The target is a YCII-related domain-containing protein from Pseudomonadota.

Target sequence: MFIISITYKVDLSLVEQHLEAHRTYLDKYYSNGIFVISGATKPRTGGTIIARASRRVIIEAIVKEDPFYKAGIADYSIVEFVPSKARVGLETLLEG

Starting antibody Fv, numbered sequentially along each chain: VH: QVQLKQSGAELMKPGASVKISCKATGYTSTLGASEWVKQRPGHGLEWIGEILPVAGITNYNEKFKGKATLTADTSSNTAYMQLSSLTSEDSAVYYCARESPLRSGDTLSYLMVFWGQGTSVTVSS VL: DIQLTQSPASLSASVGETVTITCRASGNIDNKLAWYQQKQGKSPQLLVYNADNLLDGVPSRFSGSGSGTQYSLKINSLQPEDFGNYYCQHTNSLPWTFGGGTKLELK

Folding the sequences together gives this model.
């Protein structure tokens, strides 16, 4: 599993110009099961995406499709972890 | 039980194209790639490439770029490989395989656990 | 690209013997090595992953070992069903490559 951290480099007014395109991008990867959950940070300096993929290179490619990435308005970090425990009803997350 | 069923044997003329199907039934991981492997008589196994079923992302062995084209139909859980401009060097058994996640301590790896029965392609000289 | 060199290319043995097949990688693959068995006319079957983990249902007479660039598959007390071809494969980085294979034949 992967933790994708987005850190904005610009004022929120510029971020909001790309926000609808960003949400459409998220919907694509929710619909195909790669994105699990995402949200803005508090304070709102960026966002976090939890993702599943078989290979890190897939997540690296997917990050480059983000309208925020293409616009150059955010920095990205990717942390990979191997899930070892999940609560009852979420055991499929243990697949990666 | 996961089963991979490949399309039947093909007898082809040089210069033609052929499309091999690989249908999965039973439980399959949504994250596991469909893998394609070539085996010529008296030769080993060669990795052709892979397609991730949901994202449609492909990775090819450089040797097979321009020769093989991988596609998938997620609604039918079927992967396809098209071989173009066939020559006698393309005569082989072609396997599809499907990855499954496997654990080893702190490592989670996707490996070719499920294999199709193979499809024989013969290109006449 | 990582290349895998298997040895021996062929091996004759009797039922009950112990055999070892080796696989050498051209660079460090960090224990990301799998072993496959292929019987004549059949598809390959995964035996071992990540160097030393047996897939569920594989008999305990099979064992994998190694690290870095040097890996081995050991088969203790050979059974009639163990004869066939064996391939190593790495999963360290794309492209994935197979070893040249080892044919294990009944003496």
């Amino acid at each position: 599993m992967f933790i994708i951290s987005i850190t904005y480099k610009v004022d929120l007014s510029l971020v909001e110009q790309h926000l609808e395109a960003h949400r459409t991008y998220l919907d694509k990867y929710y619909s195909n099961g790669i994105f699990v959950i995402s949200g803005a940070t508090k304070p709102r300096t960026g966002g976090t995406i939890i993702a599943r993929a078989s290979r890190r290179v897939i997540i690296e490619a997917i990050v480059k499709e983000d309208p925020f990435y293409k616009a150059g308005i955010a920095d990205y970090s990717i942390v990979e972890f191997v899930p070892s425990k999940a609560r009852v009803g979420l055991e499929t997350l243990l697949e990666g | 039980q996961v089963q991979l069923k490949q399309s039947g044997a093909e007898l082809m003329k040089p210069g033609a194209s052929v499309k091999i199907s690989c249908k999965a039934t039973g439980y399959t991981s949504t994250l596991g790639a469909s893998e394609w492997v070539k085996q010529r008589p008296g030769h080993g196994l060669e990795w052709i490439g892979e397609i991730l079923p949901v994202a449609g992302i492909t990775n090819y062995n450089e040797k097979f770029k321009g020769k093989a084209t991988l596609t998938a139909d997620t609604s039918s859980n079927t992967a396809y490989m098209q071989l173009s401009s066939l020559t006698s060097e393309d005569s082989a058994v072609y396997y599809c395989a499907r990855e499954s996640p496997l654990r080893s301590g702190d490592t989670l790896s996707y490996l070719m656990v499920f294999w199709g029965q193979g499809t024989s392609v013969t290109v006449s000289s | 690209d990582i290349q895998l060199t298997q040895s021996p290319a062929s091996l004759s043995a009797s039922v009950g013997e112990t055999v070892t097949i080796t696989c050498r990688a051209s660079g460090n693959i960090d224990n990301k090595l799998a072993w496959y068995q292929q019987k004549q006319g059949k598809s390959p079957q995964l035996l071992v992953y990540n160097a030393d983990n047996l897939l569920d249902g594989v008999p305990s007479r099979f064992s994998g070992s190694g690290s870095g660039t040097q890996y081995s598959l050991k088969i203790n007390s050979l059974q009639p069903e163990d004869f066939g071809n064996y391939y190593c494969q790495h999963t360290n980085s794309l492209p994935w490559t197979f070893g040249g294979g080892t044919k294990l034949e009944l003496k």

All structures and changes in binding described here are computational predictions, not measurements.

What does heavy-chain E50F, in CDR-H2, do to the starting design?

Prediction: Predicted affinity rises sharply. Glu50 forms a salt bridge with target Arg55, whereas Phe50 packs against Arg55, Val57 and Ile58. Heavy-chain Ile57 also reaches target Ala61, and several hydrogen bonds rearrange. Covering this largely nonpolar helical patch seems worth more than the salt bridge, especially as heavy-chain Glu35 and Glu99 still pair with Arg55. This becomes the working design.

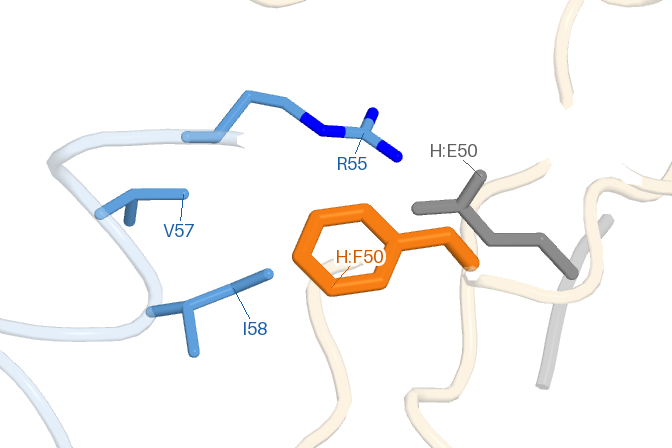
Heavy-chain E50F beside target Arg55, Val57 and Ile58, with the old side chain gray, the new one orange and target residues blue. These views use one predicted model apiece and draw its polar contacts as dashes; the discussion ignores those that don't recur across predictions.

How does the working design respond to heavy-chain E35Q + F50V + A55P + Y110F?

Prediction: It is predicted to bind far worse, and no reliable complex emerges. The set removes the charge Glu35 offers target Arg55, shrinks the ring at position 50 and strips the hydroxyl from Tyr110, which lies against target Ser54 and Gly96. No single substitution can be blamed.

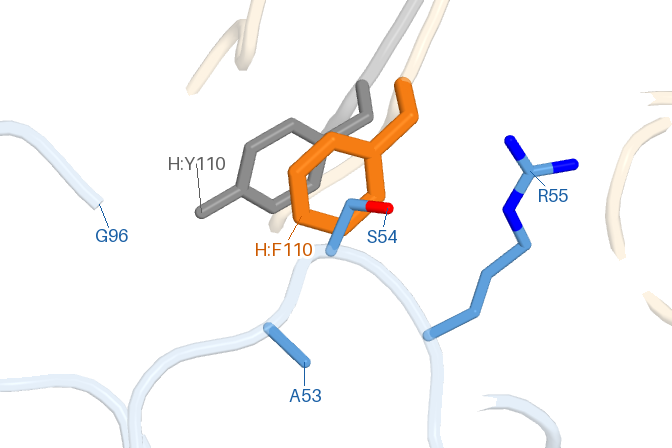
Heavy-chain Y110F overlaid on the earlier pose, near target Ser54, Arg55 and Gly96.

What follows from heavy-chain L31F + V54I + A55K + I57F?

Prediction: Predicted affinity falls steeply, leaving the binding pose uncertain. In the working design, Leu31 rests on target Ile34 and Arg52, Val54 on Asn32, and Ile57 on Ile58, Ala61 and Ile62. All four replacements are larger, so crowding is a plausible cause.

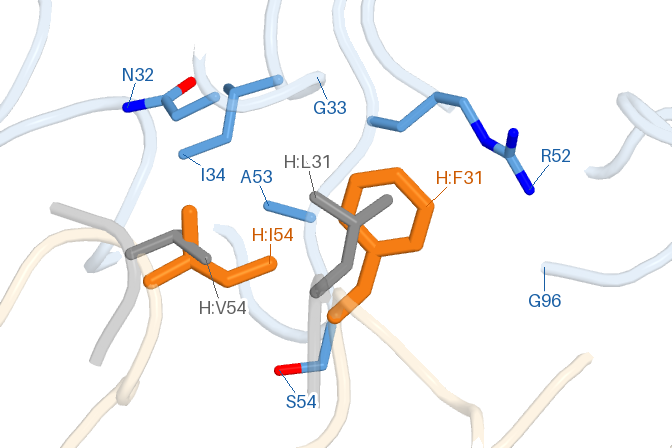
Heavy-chain L31F and V54I near target Asn32, Ile34 and Arg52.

How does heavy-chain A33N + F50E + P53I with light-chain W96F compare?

Prediction: Predicted affinity is about the same, and the working design stays. Glu50 trades the ring's packing for its old salt bridge, while Asn33 adds a hydrogen bond to target Ser54. Light-chain Phe96 lies against target Arg55 as tryptophan did, and position 53 still makes no lasting contact. Since Glu50 alone is much less favorable than Phe50, the other substitutions apparently compensate as a group.

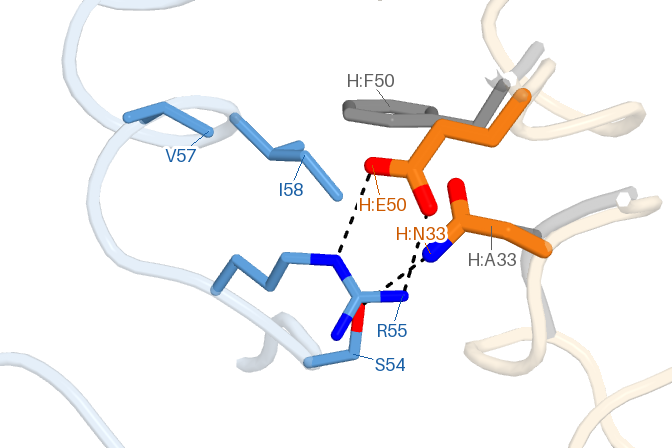
Heavy-chain F50E and A33N near target Ser54, Arg55, Val57 and Ile58.

What is the effect of heavy-chain T30Y + A33G + E35D + R103Y?

Prediction: The variant is predicted to bind much worse and cannot be placed with confidence. Asp35 shortens the acid that pairs with target Arg55, and Tyr103 replaces an arginine that hydrogen-bonds to the backbone of target Pro83 and Leu94. Either could matter, as could the two substitutions at the edge of the interface.

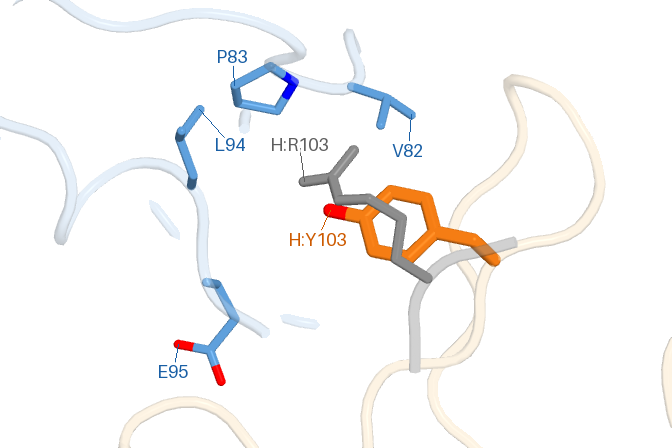
Heavy-chain R103Y near target Val82, Pro83, Leu94 and Glu95.

What happens with heavy-chain R103V alone, in CDR-H3?

Prediction: Predicted affinity falls. The hydrogen bonds to the backbone of target Pro83 and Leu94 disappear, and valine finds no steady contact in their place. The site appears to favor arginine's long reach and multiple hydrogen-bond donors.

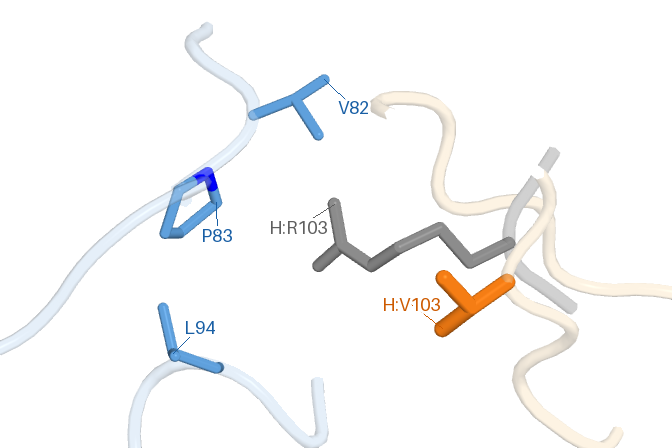
Heavy-chain R103V near target Val82, Pro83 and Leu94.

Does heavy-chain S34A, in CDR-H1, alter binding?

Prediction: Predicted binding is essentially unchanged. Neither serine nor alanine consistently touches the target, so the hydroxyl seems dispensable. The working design keeps Ser34.

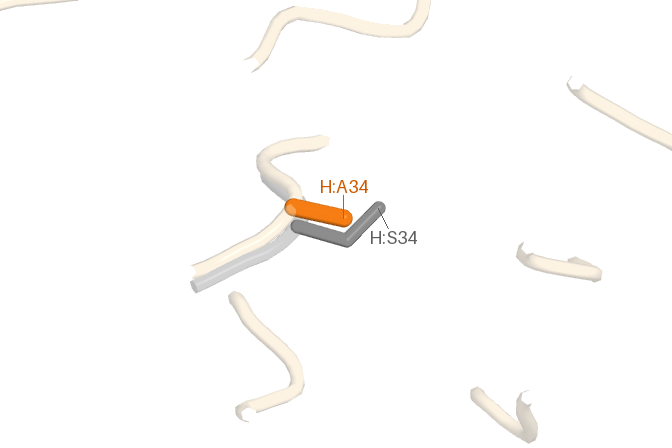
Heavy-chain S34A, with no target residue close enough to be drawn.

How does heavy-chain I57N, in CDR-H2, fare?

Prediction: It is predicted to bind far worse. Ile57 fits against Ile58, Ala61 and Ile62 on the target helix, but Asn57 only brushes target Glu65. Heavy-chain Tyr110 also loses its packing on target Gly96. A small polar amide is probably a poor cover for three nonpolar side chains.

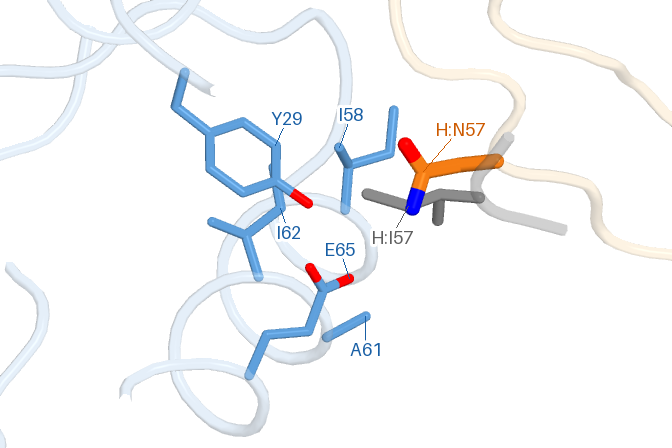
Heavy-chain I57N near target Ile58, Ala61, Ile62 and Glu65.

What comes of heavy-chain V54Y, in the same loop?

Prediction: The design is predicted to bind worse. Val54 packs on target Asn32, which the larger tyrosine hardly reaches. A new hydrogen bond from heavy-chain Thr30 to that residue's backbone does not make up the difference, suggesting that a compact side chain fits better here.

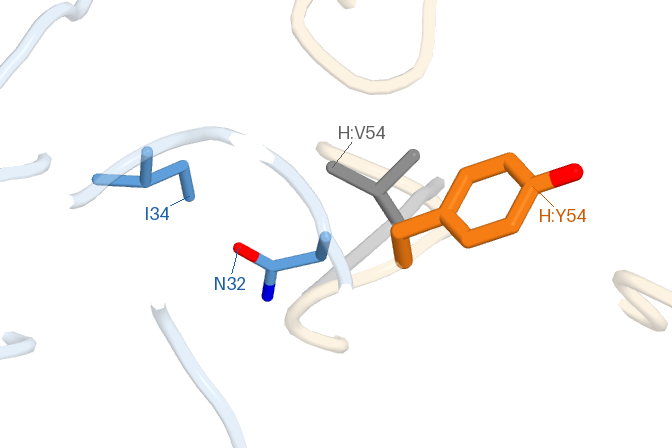
Heavy-chain V54Y near target Asn32 and Ile34.

What does heavy-chain F50H do?

Prediction: Predicted affinity drops sharply, with no dependable pose to inspect. Histidine is aromatic, but smaller and more polar than phenylalanine, and so probably less suited to target Val57, Ile58 and the hydrocarbon stem of Arg55.

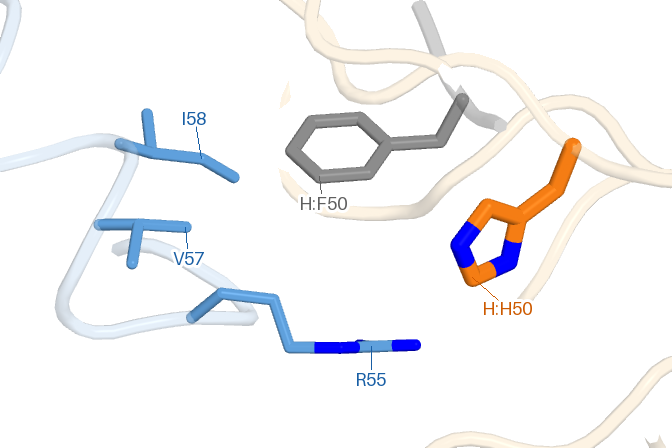
Heavy-chain F50H near target Arg55, Val57 and Ile58.

Where does heavy-chain L52V + R103N + D106T + Y110H lead?

Prediction: This combination is predicted to bind far worse, and its placement is unresolved. It shortens three contacting residues: Leu52 on target Ile58, Arg103 at Pro83 and Leu94, and Tyr110 on Ser54 and Gly96. Asp106 only grazes target Val82. Losing Arg103 is costly in the R103V trial, but its share here is unknown.

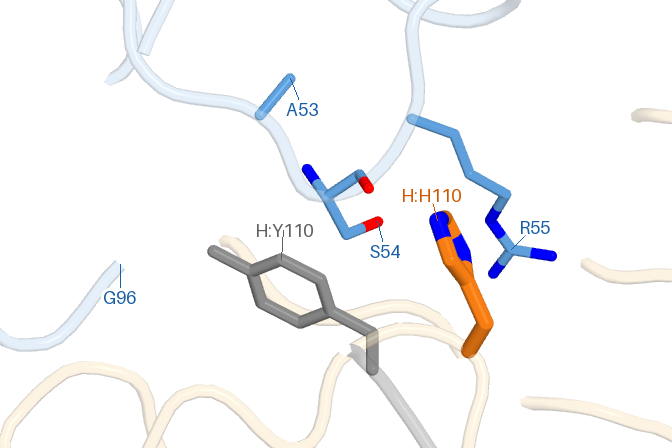
Heavy-chain Y110H overlaid on the earlier pose, near target Ser54, Arg55 and Gly96.

How does heavy-chain F50Y compare with the working design?

Prediction: There is a large fall in predicted affinity. Tyr50 still packs on target Arg55 but loses Val57 and Ile58. Heavy-chain Ile57 leaves target Ala61 and Glu99 loses its hydrogen bond to Ser54, despite some new contacts at target Ala53 and Glu95. The added hydroxyl may keep the ring from settling on the nonpolar patch.

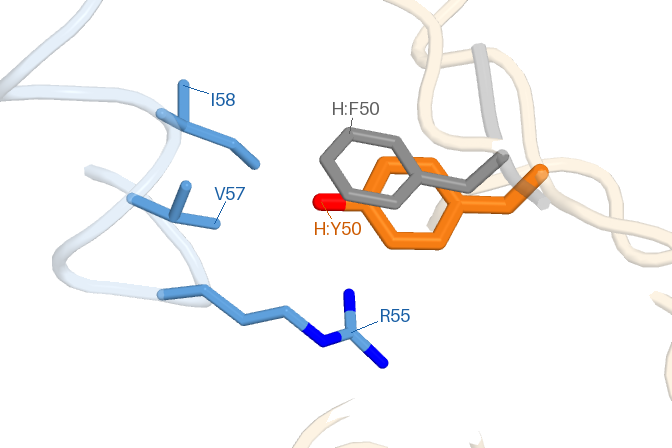
Heavy-chain F50Y near target Arg55, Val57 and Ile58.

What results from heavy-chain F50E + D106E + V113E with light-chain W96F?

Prediction: It is predicted to bind much worse, with no convincing complex. The Phe50 ring is gone, and Asp106 and Val113, which have little or no target contact, become glutamates. F50E and W96F also appear together in the earlier, roughly neutral combination, so their accompanying substitutions evidently matter.

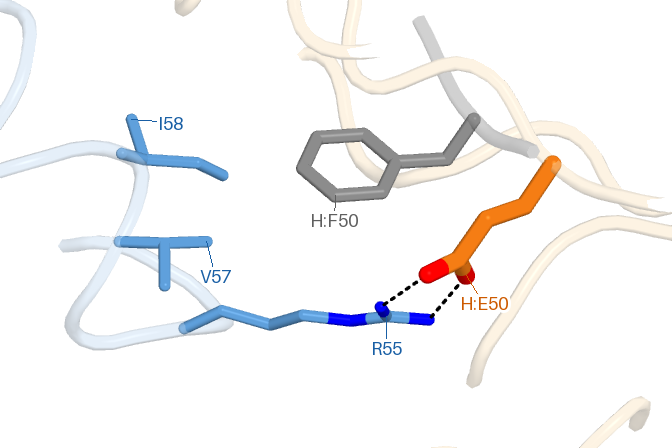
Heavy-chain F50E near target Arg55, Val57 and Ile58.

What is the outcome of heavy-chain F50Q?

Prediction: Predicted affinity falls a long way. Gln50 makes only glancing contact with target Arg55, offering neither phenylalanine's packing nor glutamate's salt bridge. The loss spreads: light-chain Trp96 comes off Arg55, heavy-chain Ile57 off target Ala61, and Glu99 off Ser54. Phe50 may therefore help seat its neighbors.

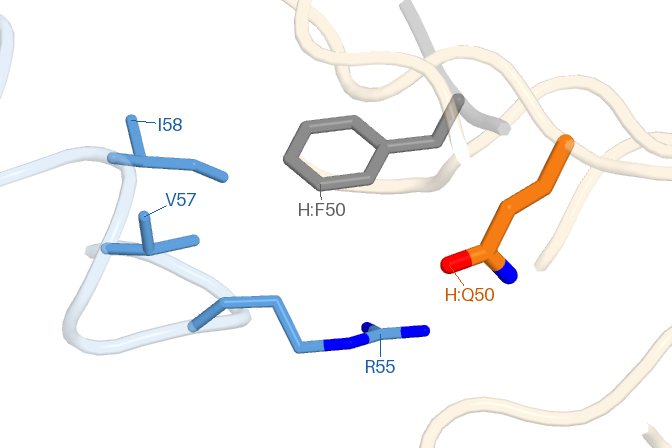
Heavy-chain F50Q near target Arg55, Val57 and Ile58.

What does heavy-chain I57H change?

Prediction: The variant is predicted to bind worse. His57 keeps contact with target Ile62 and hydrogen-bonds to Tyr29 and Glu65, but gives up packing on Ile58 and Ala61. These interactions may explain why it costs less than asparagine, although isoleucine's nonpolar fit still appears preferable.

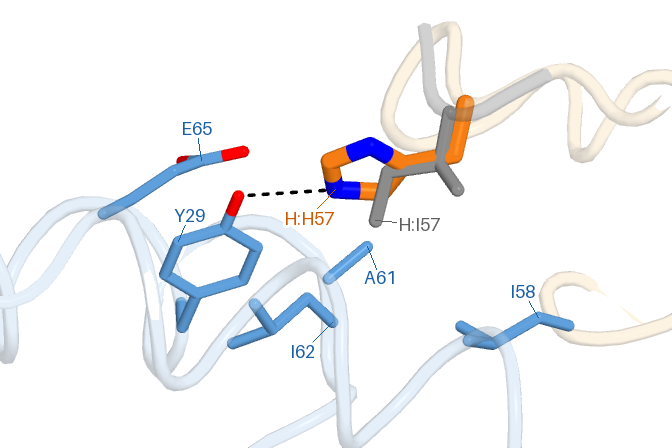
Heavy-chain I57H near target Tyr29, Ile58, Ala61, Ile62 and Glu65.

How does the design take heavy-chain P101N, in CDR-H3?

Prediction: Predicted affinity holds roughly level. Pro101 packs against target Glu95, while Asn101 hydrogen-bonds to its backbone, and heavy-chain Tyr110 loses its packing on target Gly96. The exchange looks about even, and Pro101 stays.

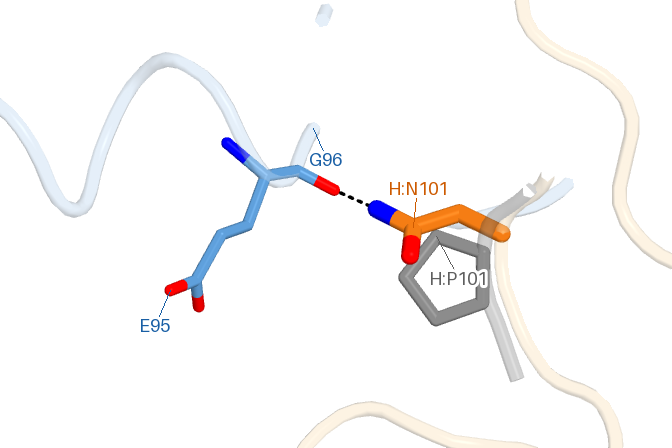
Heavy-chain P101N near target Glu95 and Gly96.

What follows from heavy-chain A33N + S109Q with light-chain T91L + W96F?

Prediction: This design is predicted to bind better. Where Ala33 only skims target Arg55, Asn33 hydrogen-bonds to Ser54. Light-chain Phe96 maintains the packing on Arg55, Leu91 lightly touches it, and heavy-chain position 109 remains without steady contact.

Elsewhere, heavy-chain Tyr110 gains a hydrogen bond from its backbone to Arg55, and Leu108 meets target Glu95. The Glu35 salt bridge is lost, as is the packing of Phe50 on target Val57 and of Ile57 on Ala61. Asn33 may contribute, but no trial isolates it. All four substitutions enter the working design.

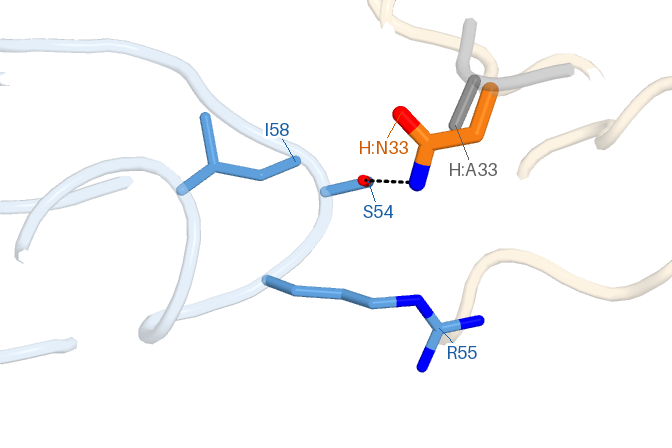
Heavy-chain A33N near target Ser54, Arg55 and Ile58.

What does heavy-chain S29Y, in CDR-H1, do to this working design?

Prediction: Predicted affinity rises. Ser29 has no stable contact, and the new tyrosine just brushes target Gly96, too little to explain the gain directly. The effect may be indirect: heavy-chain Leu31 now packs on target Gly33, Val54 on Asn32, and Glu99 hydrogen-bonds to Ser54, although Leu108 leaves Glu95. The substitution is kept.

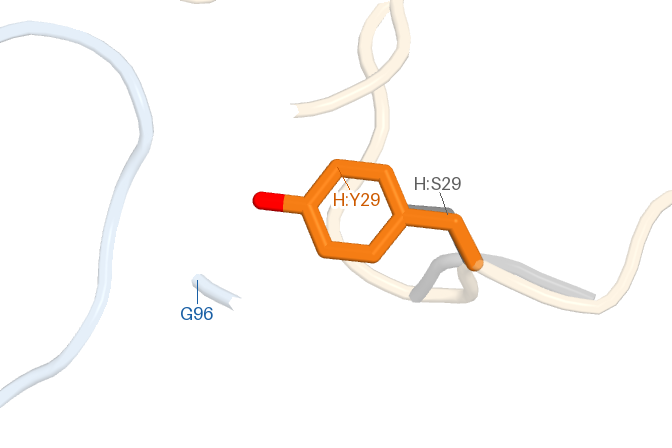
Heavy-chain S29Y near target Gly96.

The best design overall carries heavy-chain S29Y + A33N + E50F + S109Q and light-chain T91L + W96F. It is predicted to bind far better than the starting design, with a confidently modelled interface.

Final sequence: VH: QVQLKQSGAELMKPGASVKISCKATGYTYTLGNSEWVKQRPGHGLEWIGFILPVAGITNYNEKFKGKATLTADTSSNTAYMQLSSLTSEDSAVYYCARESPLRSGDTLQYLMVFWGQGTSVTVSS VL: DIQLTQSPASLSASVGETVTITCRASGNIDNKLAWYQQKQGKSPQLLVYNADNLLDGVPSRFSGSGSGTQYSLKINSLQPEDFGNYYCQHLNSLPFTFGGGTKLELK

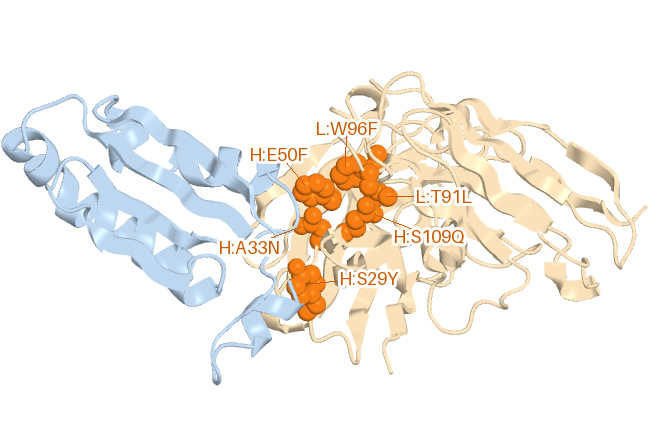
The final complex, with the target pale blue, the binder pale orange and side chains that differ from the start as orange spheres.

The predictions favor nonpolar cover for the target helix spanning Arg55 to Ile62. Heavy-chain Phe50 packs on Arg55 and Ile58, supported by Leu52 on Ile58 and Ile57 on Ala61 and Ile62. Target Arg55 also takes a salt bridge from heavy-chain Glu99 and packing from light-chain position 96, where both tryptophan and phenylalanine make contact.

Around this core, the favored design hydrogen-bonds to target Ser54 through heavy-chain Asn33 and Glu99, lays Tyr110 over Ser54 and Gly96, and reaches the backbone of Pro83 and Leu94 with Arg103. On the heavy chain, compact valine suits position 54, tyrosine helps at 29, and positions 34 and 101 tolerate the alternatives tried.

The predictions disfavor polar replacements for heavy-chain Phe50 or Ile57, even one as similar as tyrosine at 50, along with a bulky ring at 54 and a short side chain at 103. Changing several established contacts together usually lowers predicted affinity sharply.